# An antibody Fv against Mos transposase

The target is Mos transposase: MRYTEQFKKGMARAIVAKGMDYKELSEKVGIHADTLRRWTKQYRDEVAEDQSKRKNYSDDYKKSVVKEMLLEGVTYKEMARRTGVSAPTLSYWDDRYRYEVMDDLTKESRRKKKQRYIKEMRWHRYGSSAGRYE

The starting Fv, numbered sequentially along each chain, is: VH: QVQLVQSGAELKKPGASVKLSCKASGYNFLEYNLSWVKQATGQGLEWIGEINPLTGITYYNEKFKGRATLTADKSTSTAYMELRSLRSEDSAVYFCARLRGGRAGSIWGTGTTVTVSS VL: DIQMTQSPSSLSASVGDRVTITCKASDHISGFLAWYQQKPGQAPRLLISGASTLATGVPSRFSGSGTGKDYTLTISSLQPEDFATYYCQQYLDLPLTFGGGTKVEIK

The predicted pose of the binder on its target:
């Protein structure tokens, strides 16, 4: 039987977005698990990206989830339990956003250090002159 | 390139402690958790725990909880494992390894042999 | 904890043989499985991640497959440099766990 690319992508979506097992899907649709795995490998990134857009998750939300996994060391399994987002989709978000999240954290840390330095310089200037002027 | 360079071999007596080091280079040390893995002679691989070097948060295999302490020094990109109250069954090669997170594949350290003998 | 049961524990094979190693997880791991090769006195070397993705620099004679709980490493034509011990490892959840290993020996 010939399968359309849309049908193959639909099977990949069942695995990637719905978190179905290949054996379970194979039994449901009557297609060999090795074939389903090949199609999932072919469409994995596309399906994960499409599912993210379809659920209307904001980039800010995805980044917040990746940030939580990064800072707390939460596993994909535990984050899936917390959010209802499948582990494969979370892995895709992690892969996509990890560097950006780290970059944001680094910039935030530098910004906070600069502001403390400015406050310390203002305090030192005002504190050192307080007894002389007032 | 990407490397995890570990400290040299250790010879210890039972009851002593050992502190092993693992220096990372070629990637952002703070971006990934770093694991420690034990391999006794002729045996398999056993995960000890991991540390988040950005936050210092640790997770331990229950078998090593209370005896192993993982730390990290951001300024030197170096992770440490201290193993206390050493016994003969702690004789093993200890690896540091980056084993999860993002698309980065695993990276393994060179390994440190610890020998505990009377 | 997710236990990894690897089989066989050892096998003897000749150069050119097709070798198959299996790994069964005690729970579904959704393809979050790695395969390693280790030679005496060396650190493990990553062969495959994500159950089927070949690591950079790994020869194409290595392949991985599997779903859910059941995973397979295949060496299509064994070479002299492939005599080593092989481990599977799941990285879906903590604690991270390894299979018991498969020693591939010269027949």
């Amino acid at each position: 039987m010939r399968y359309t690319e849309q049908f193959k992508k639909g099977m990949a979506r069942a695995i990637v977005a719905k978190g179905m097992d290949y054996k379970e899907l194979s039994e449901k649709v009557g297609i060999h698990a090795d074939t389903l795995r090949r199609w999932t490998k072919q469409y994995r990134d596309e399906v994960a990206e499409d599912q993210s857009k379809r659920k209307n998750y904001s980039d800010d939300y995805k980044k917040s989830v990746v940030k939580e996994m990064l800072l707390e060391g939460v596993t994909y399994k535990e984050m899936a339990r917390r959010t209802g987002v499948s582990a494969p989709t979370l892995s895709y978000w992690d892969d996509r956003y990890r560097y950006e999240v780290m970059d944001d954290l680094t910039k935030e840390s530098r910004r906070k250090k600069k502001q403390r330095y400015i406050k310390e310089m203002r305090w030192h200037r005002y504190g050192s002159s307080a007894g002389r002027y007032e | 390139q990407v490397q995890l360079v570990q400290s040299g071999a250790e010879l210890k007596k039972p009851g002593a402690s050992v502190k092993l080091s693992c220096k990372a280079s070629g990637y952002n040390f703070l971006e990934y958790n770093l694991s420690w893995v034990k391999q006794a002679t002729g045996q398999g691989l056993e995960w000890i725990g991991e540390i988040n070097p950005l936050t210092g948060i640790t997770y331990y295999n229950e078998k090593f909880k209370g005896r192993a302490t993982l730390t990290a020094d951001k300024s030197t990109s170096t992770a440490y494992m201290e193993l206390r109250s050493l016994r003969s069954e702690d004789s093993a090669v200890y690896f540091c390894a980056r084993l999860r997170g993002g698309r980065a594949g695993s990276i393994w350290g060179t390994g440190t042999t610890v020998t505990v003998s009377s | 904890d997710i236990q990894m049961t690897q089989s066989p524990s050892s096998l003897s094979a000749s150069v050119g043989d097709r070798v198959t190693i299996t790994c069964k997880a005690s729970d579904h791991i959704s393809g979050f499985l790695a395969w390693y090769q280790q030679k005496p006195g060396q650190a493990p070397r990553l062969l495959i991640s994500g159950a089927s993705t070949l690591a950079t620099g790994v020869p194409s004679r290595f392949s991985g497959s599997g779903t859910g709980k059941d995973y397979t490493l295949t060496i299509s034509s064994l070479q002299p440099e492939d005599f080593a011990t092989y481990y599977c490892q799941q990285y879906l959840d903590l604690p991270l766990t390894f299979g018991g290993g498969t020693k591939v020996e010269i027949k």

All structures and binding effects described here are predicted by computation; none has been measured.

## The VH loops and the VL acids near target K77

What happens when VH Y32P and VH L54V are made together?

The variant is predicted to bind worse, so the starting Fv remains the working design. VH Y32 in CDR-H1 rests against target R98, while VH L54 in CDR-H2 only grazes target L70, L71, M102 and L105. The variant cannot be placed reliably, so its contacts are unknown. Proline removes the aromatic ring and restricts the backbone, which may harm the loop, but neither mutation is tested alone.

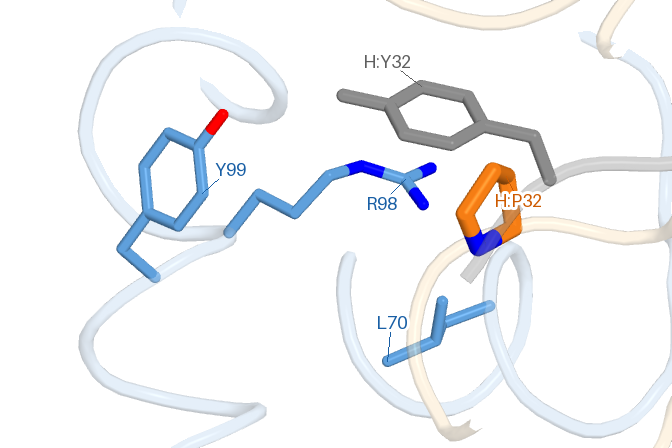
VH Y32P near target L70, R98 and Y99, with the old side chain gray, the new one orange and the target's residues blue. Each close-up shows one of several predicted models, with close polar atoms joined by dashes; the description keeps to bonds found in a majority of the models.

How does the design respond to VH G101V with VL D27Y?

The calculation strongly disfavors the pair, and it is dropped. VH G101 in CDR-H3 lies just within reach of target Y76, D94 and R98, and VL D27 in CDR-L1 forms a salt bridge with target K77. No dependable structure emerges for the variant. Valine may crowd a place suited to glycine, and tyrosine lacks the charge for a salt bridge; either could contribute.

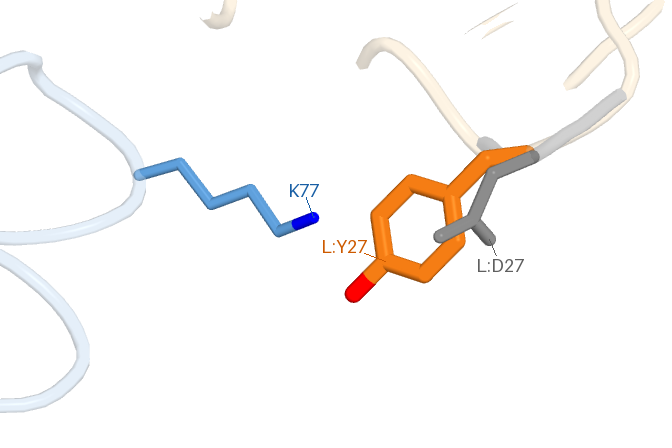
VL D27Y beside target K77.

What comes of pairing VH E31F with VH R103H?

This variant is inferior by the score and is set aside. VH F31 keeps the backbone hydrogen bond to target R98 and still lies against Y99 and M102, but loses the glutamate's packing with R98. VH H103 preserves the arginine's contacts with target D95 and adds a hydrogen bond there. Elsewhere, VH N52 loses its bond to the backbone of target L71. A rigid ring may fit poorly at VH 31, though the pairing leaves the cause open.

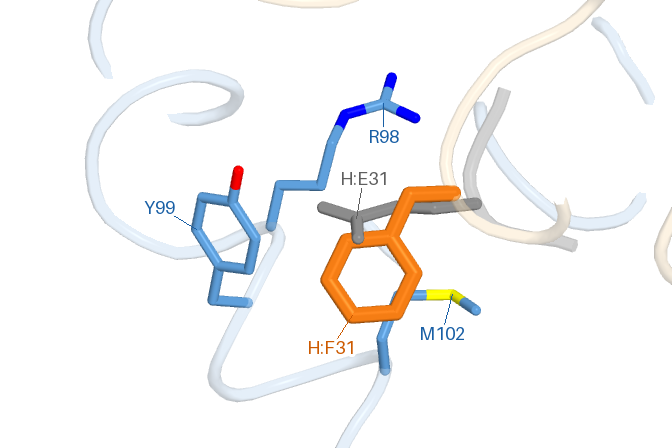
VH E31F with target R98, Y99 and M102.

Does VL D93E change the prediction?

Yes, the variant is predicted to bind far worse, and aspartate stays. VL D93 in CDR-L3 hydrogen-bonds to target T75 and sits against K77, forming a salt bridge with it. The glutamate version has no trustworthy placement. Since the charge is the same and the side chain only a methylene longer, the position appears to depend on the precise reach of its carboxylate.

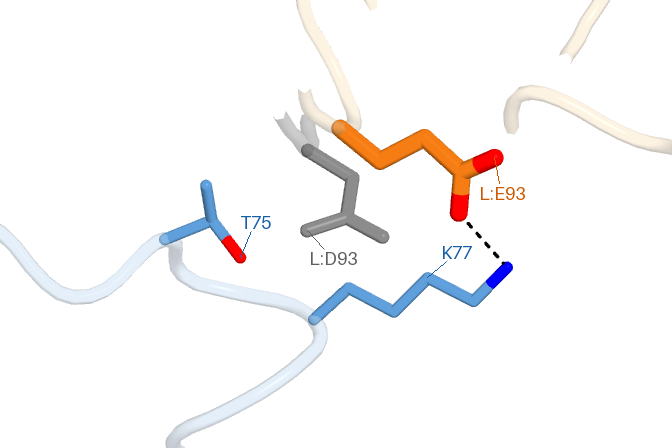
VL D93E with target T75 and K77.

## CDR-H1 and the VL loops

How does VH E31V fare alongside VL L92Y?

The calculation favors this variant, which becomes the working design. VH V31 retains the backbone hydrogen bond to target R98 and the packing with R98, Y99 and M102, and neighboring VH Y32 now reaches Y99. VL Y92 lies against target K77, whereas leucine also met Y76. Several polar links disappear: VH G102 to target D94, VL D27 to target K77, and VL D93 to target T75. Valine may suit the nonpolar surface of Y99 and M102 better than a charged side chain does, but its share of the gain is not isolated.

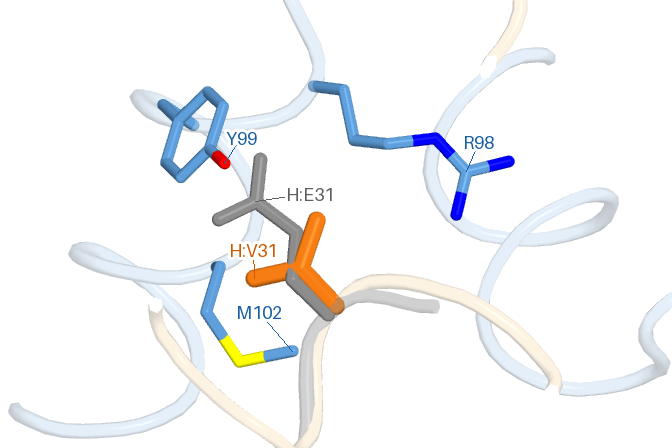
VH E31V among target R98, Y99 and M102.

What does VH L30I do next door?

It is predicted to bind worse, so leucine is retained. VH L30 only brushes target M102 at this stage, while isoleucine settles against it. The contacts do not explain the result, a reminder that closer packing need not improve a design.

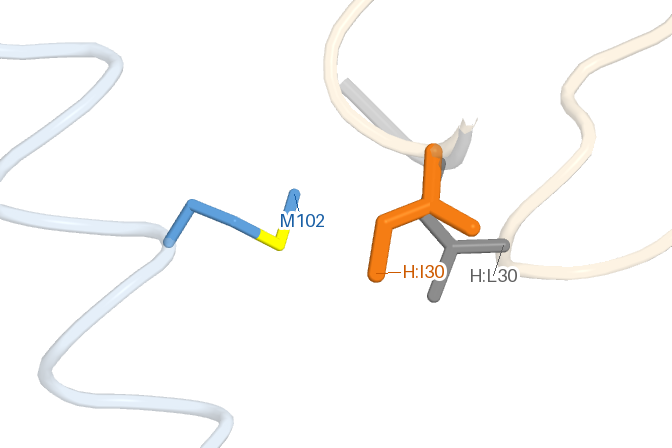
VH L30I beside target M102.

What is the effect of VH N33Q together with VL S30D?

The pair is superior by the score, and both mutations enter the working design. VH N33 has only marginal contact with target G73, whereas the longer glutamine hydrogen-bonds to R98. VL S30 has no consistent partner, and aspartate there just reaches target A87 and P88. Meanwhile, a salt bridge between VH R103 and target D95 is lost. The glutamine's reach is a plausible benefit, although either mutation could be responsible.

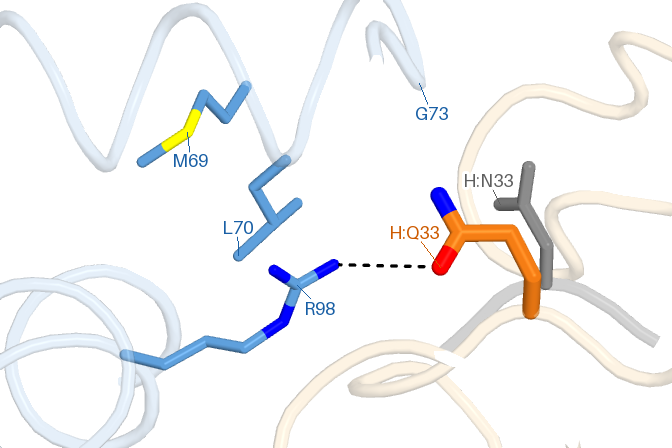
VH N33Q with target M69, L70, G73 and R98.

## The surface around target Y76, A87 and P88

What happens with VL F32I alone?

The variant is predicted to bind better and takes over as the working design. VL F32 spreads across target Y76, A87, P88 and S91, while isoleucine covers only Y76 and A87. Other residues gain, however: VL D30 settles against target A87, VL Y91 meets target Y76, and the VH G102 backbone recovers its hydrogen bond to target D94. The smaller hydrophobic side chain probably lets the surrounding loops sit closer.

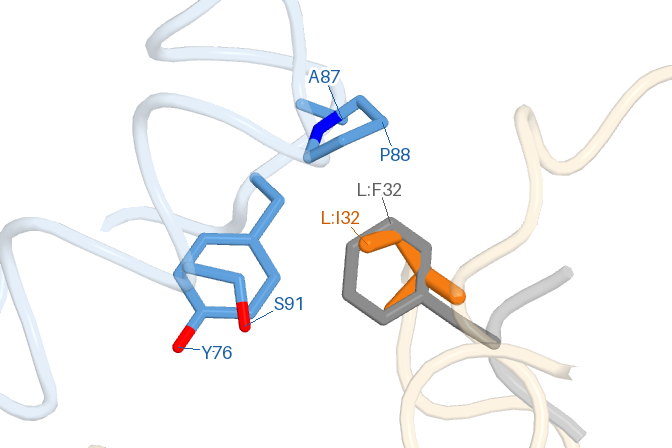
VL F32I with target Y76, A87, P88 and S91.

How do VH G102N and VL Y91V perform together?

They are far inferior by the score, and neither is kept. VH N102 trades the glycine's backbone bond to target D94 for one to Y76, and also leans on that ring. VL V91 loses the tyrosine's contact with target Y76 and finds no steady replacement.

CDR-H3 changes partners more widely. VH R100 leaves the backbone of target G73 for a salt bridge with D95, VH R103 bonds to G73 in its place, and the VH G101 backbone bonds to Y76. Removing the VL ring may let this loop shift into a less favorable arrangement, though both mutations could play a part.

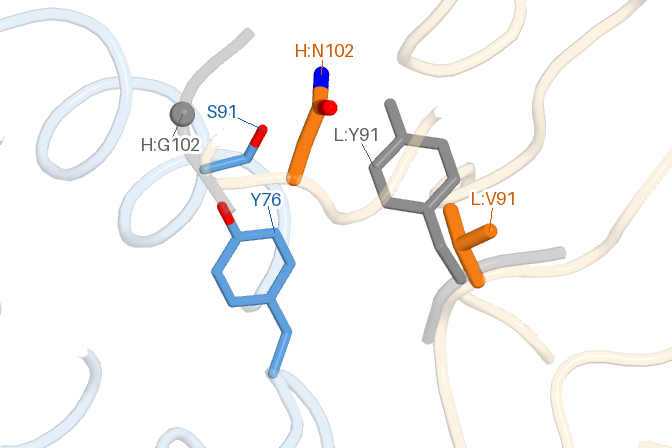
VH G102N and VL Y91V near target Y76 and S91, with the old binder laid onto the new pose.

What if VL D30S and VL Y92L restore the starting residues at those positions?

Predicted binding is about the same, and the working design keeps VL D30 and Y92. Serine still touches target P88 but gives up the aspartate's packing with A87 and its hydrogen bond to that residue's backbone. Leucine also loses A87, yet stays against target Y76 and K77 and adds a backbone-to-backbone bond with Y76 to the one with K77. The VL D27 salt bridge to K77 and the VL D93 bond to target T75 return.

These gains and losses may cancel. The tie hints that VH E31V and VH N33Q mattered more than their VL partners in the earlier pairs, but the background has changed since then.

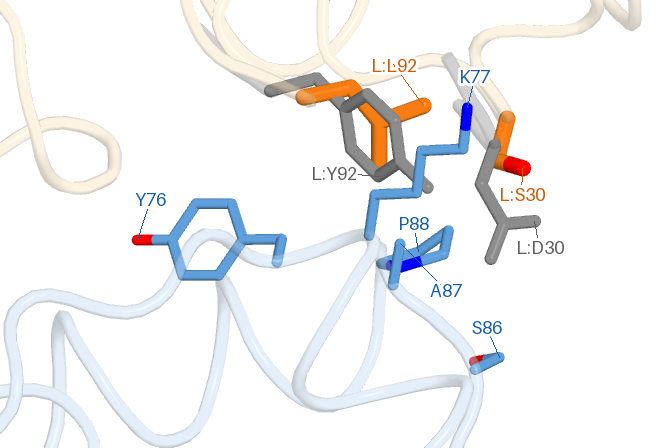
VL Y92L and VL D30S with target Y76, K77, S86, A87 and P88.

## Along the target helix from S91 to M102

Does VH Y32F with VL D27N make a difference?

The calculation has no real preference, so the working design stands. Phenylalanine at VH 32 lies against target R98 and Y99 just as tyrosine does, suggesting that the hydroxyl adds little. VL D27 only skims target K77 in this design, and asparagine makes no lasting contact. The charge at VL 27 seems dispensable here.

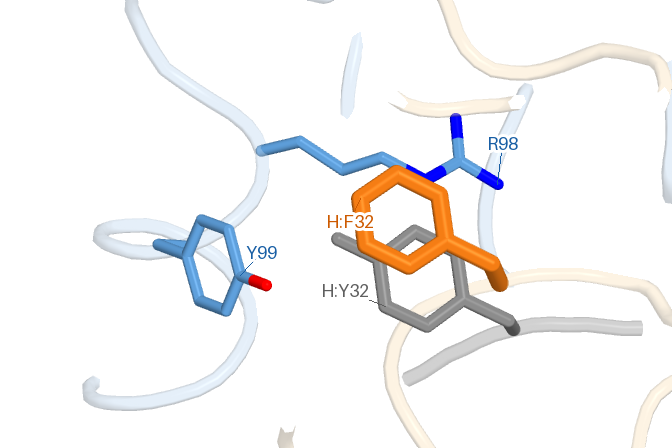
VH Y32F beside target R98 and Y99.

How does VH V31L compare?

It is roughly level by the score, and valine stays. Leucine keeps the backbone bond to target R98 and the packing with R98, Y99 and M102. VH L30, which by now rests on target M102, loses that contact, and VH Y32 loses Y99. The position seems to accept a somewhat larger aliphatic side chain without any net gain.

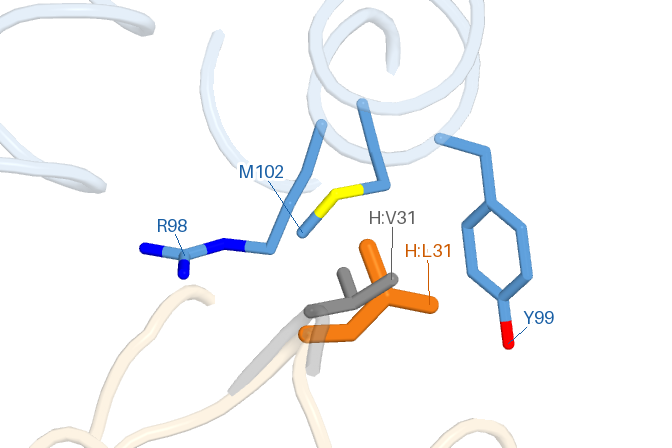
VH V31L among target R98, Y99 and M102.

What follows from VH G102H?

The variant is predicted to bind about as well and is not adopted. The backbone bond at VH 102 moves from target D94 to Y76, and the histidine hydrogen-bonds to S91 while lying against S91 and D95. VH Q33 gains a bond to target R98 and VL D93 one to T75, but VH Y59 loses its bond to the backbone of target E72. Glycine is therefore not required here, which casts suspicion on VL Y91V in the earlier pair, although asparagine may behave differently from histidine.

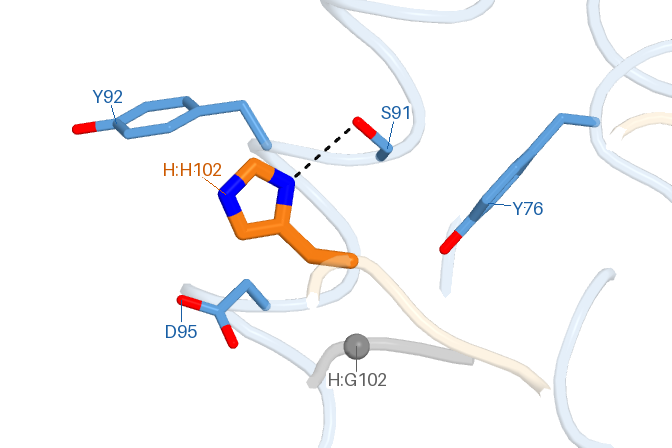
VH G102H near target Y76, S91, Y92 and D95, with the old binder laid onto the new pose.

Where does the combination of VH V31W and VL Y92H land?

It is disfavored by the calculation and discarded. VH W31 keeps the backbone bond to target R98 and contact with Y99 and M102 but, like phenylalanine before it, no longer packs against R98. VH L30 and Y32 also lose target M102 and Y99, respectively. VL H92 holds on to target Y76 and K77 but not A87, while VL D27 regains its salt bridge to K77 and VL D93 its bond to T75. Both variants with a ring at VH 31 fall behind, suggesting a poor fit, though each carries another mutation.

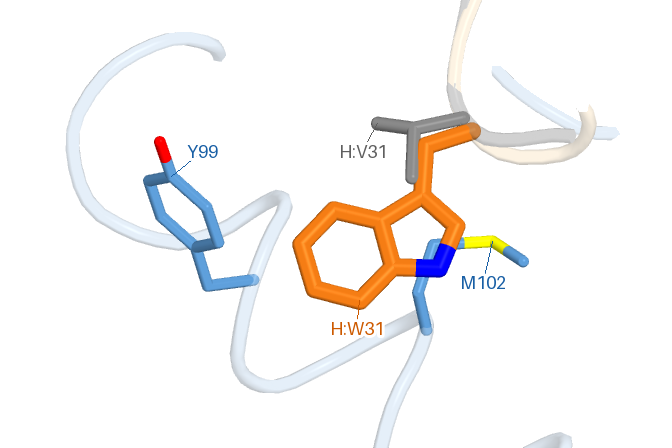
VH V31W beside target Y99 and M102, with the old binder laid onto the new pose.

## CDR-L1 and the VH contacts

What results from VH Y32F combined with VL I32F?

The variant is predicted to bind worse, leaving the working design unchanged. VH F32 again preserves the contacts with target R98 and Y99. VL F32 recovers target P88 and S91, but VL D30 loses its packing with A87, and VL Y91 and Y92 both come away from Y76. Because VH Y32F was tolerated in another pair and VL F32I helped alone, the VL phenylalanine is the likely cause, perhaps by holding its neighbors off the target.

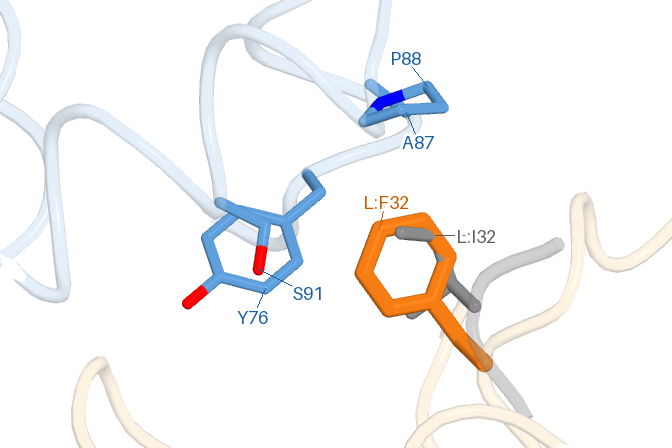
VL I32F with target Y76, A87, P88 and S91.

What does VH N52M change in CDR-H2?

Little changes by the score, and asparagine is kept. VH N52 hydrogen-bonds to the backbone of target L70, which methionine merely grazes. VH Q33 gains a bond to target R98. That may compensate, or the L70 bond may simply contribute little.

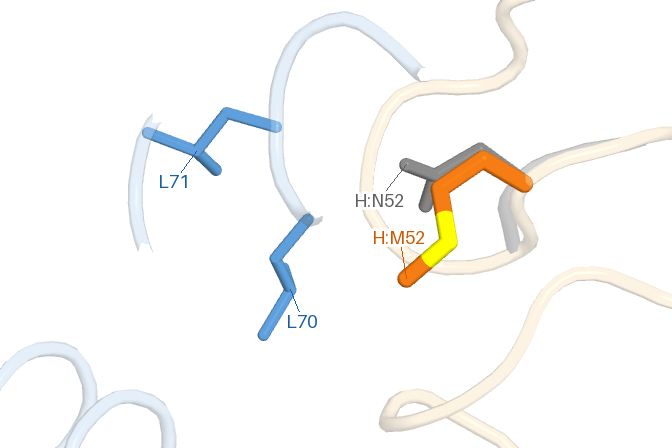
VH N52M beside target L70 and L71.

How does VH R103N fare with VL D30V?

The calculation neither favors nor disfavors the pair, so it is not carried forward. VH R103 has only slight contact with target D95, while asparagine bonds to it through its own backbone. VL V30 stays against target P88 but lacks the aspartate's hydrogen bond and packing with A87. Both positions look tolerant, unless opposite effects cancel.

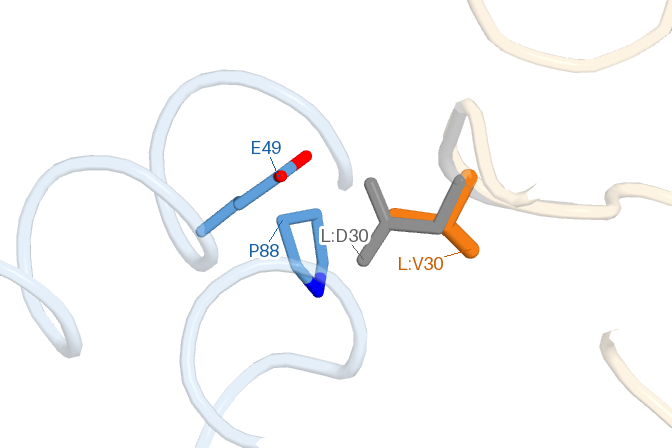
VL D30V with target E49 and P88, with the old binder laid onto the new pose.

## The whole interface

The best design overall is the one reached with VL F32I. It carries VH E31V and N33Q with VL S30D, F32I and L92Y. It is predicted to bind far better than the starting Fv, and its interface is modelled with confidence.

Its sequence is: VH: QVQLVQSGAELKKPGASVKLSCKASGYNFLVYQLSWVKQATGQGLEWIGEINPLTGITYYNEKFKGRATLTADKSTSTAYMELRSLRSEDSAVYFCARLRGGRAGSIWGTGTTVTVSS VL: DIQMTQSPSSLSASVGDRVTITCKASDHIDGILAWYQQKPGQAPRLLISGASTLATGVPSRFSGSGTGKDYTLTISSLQPEDFATYYCQQYYDLPLTFGGGTKVEIK

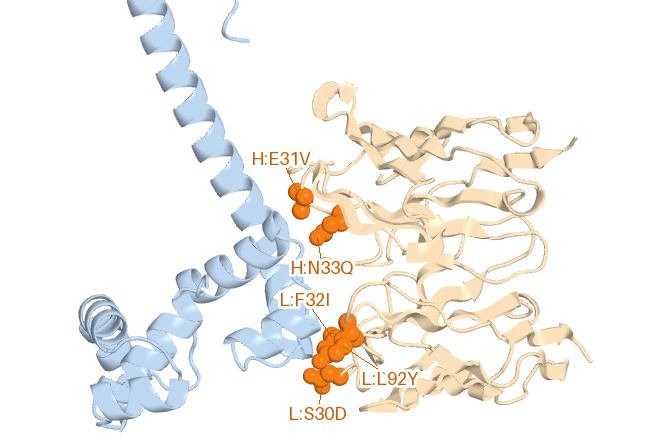
The whole final complex, with the target pale blue, the binder pale orange and the side chains that differ from the start as orange spheres.

At target R98, Y99 and M102, the predictions favor an aliphatic residue at VH 31, either valine or leucine, flanked by leucine at VH 30 and tyrosine or phenylalanine at VH 32. Glutamine at VH 33 belongs to a favored pair, though its bond to R98 comes and goes and is not a steady feature of the final model. VH L54 and T55 add packing with target M102 and L71. Hydrogen bonds run from VH N52, Y59 and R100 to the target backbone at L70, E72 and G73, and from the VH G102 backbone to D94, although VH 52 also accepts methionine and VH 102 histidine.

Around target T75, Y76, K77 and A87, the predictions favor a compact hydrophobic side chain at VL 32, with VL Y91 and tyrosine or leucine at VL 92 against Y76. They also favor aspartate at VL 93 for the salt bridge with K77, next to VL L94 resting on T75. VL 30 appears more permissive.

The calculation argues most directly against glutamate at VL 93, phenylalanine at VL 32 and isoleucine at VH 30. On the weaker evidence of paired mutations, it also suggests avoiding aromatic rings at VH 31, proline at VH 32, and valine at VH 101 or VL 91.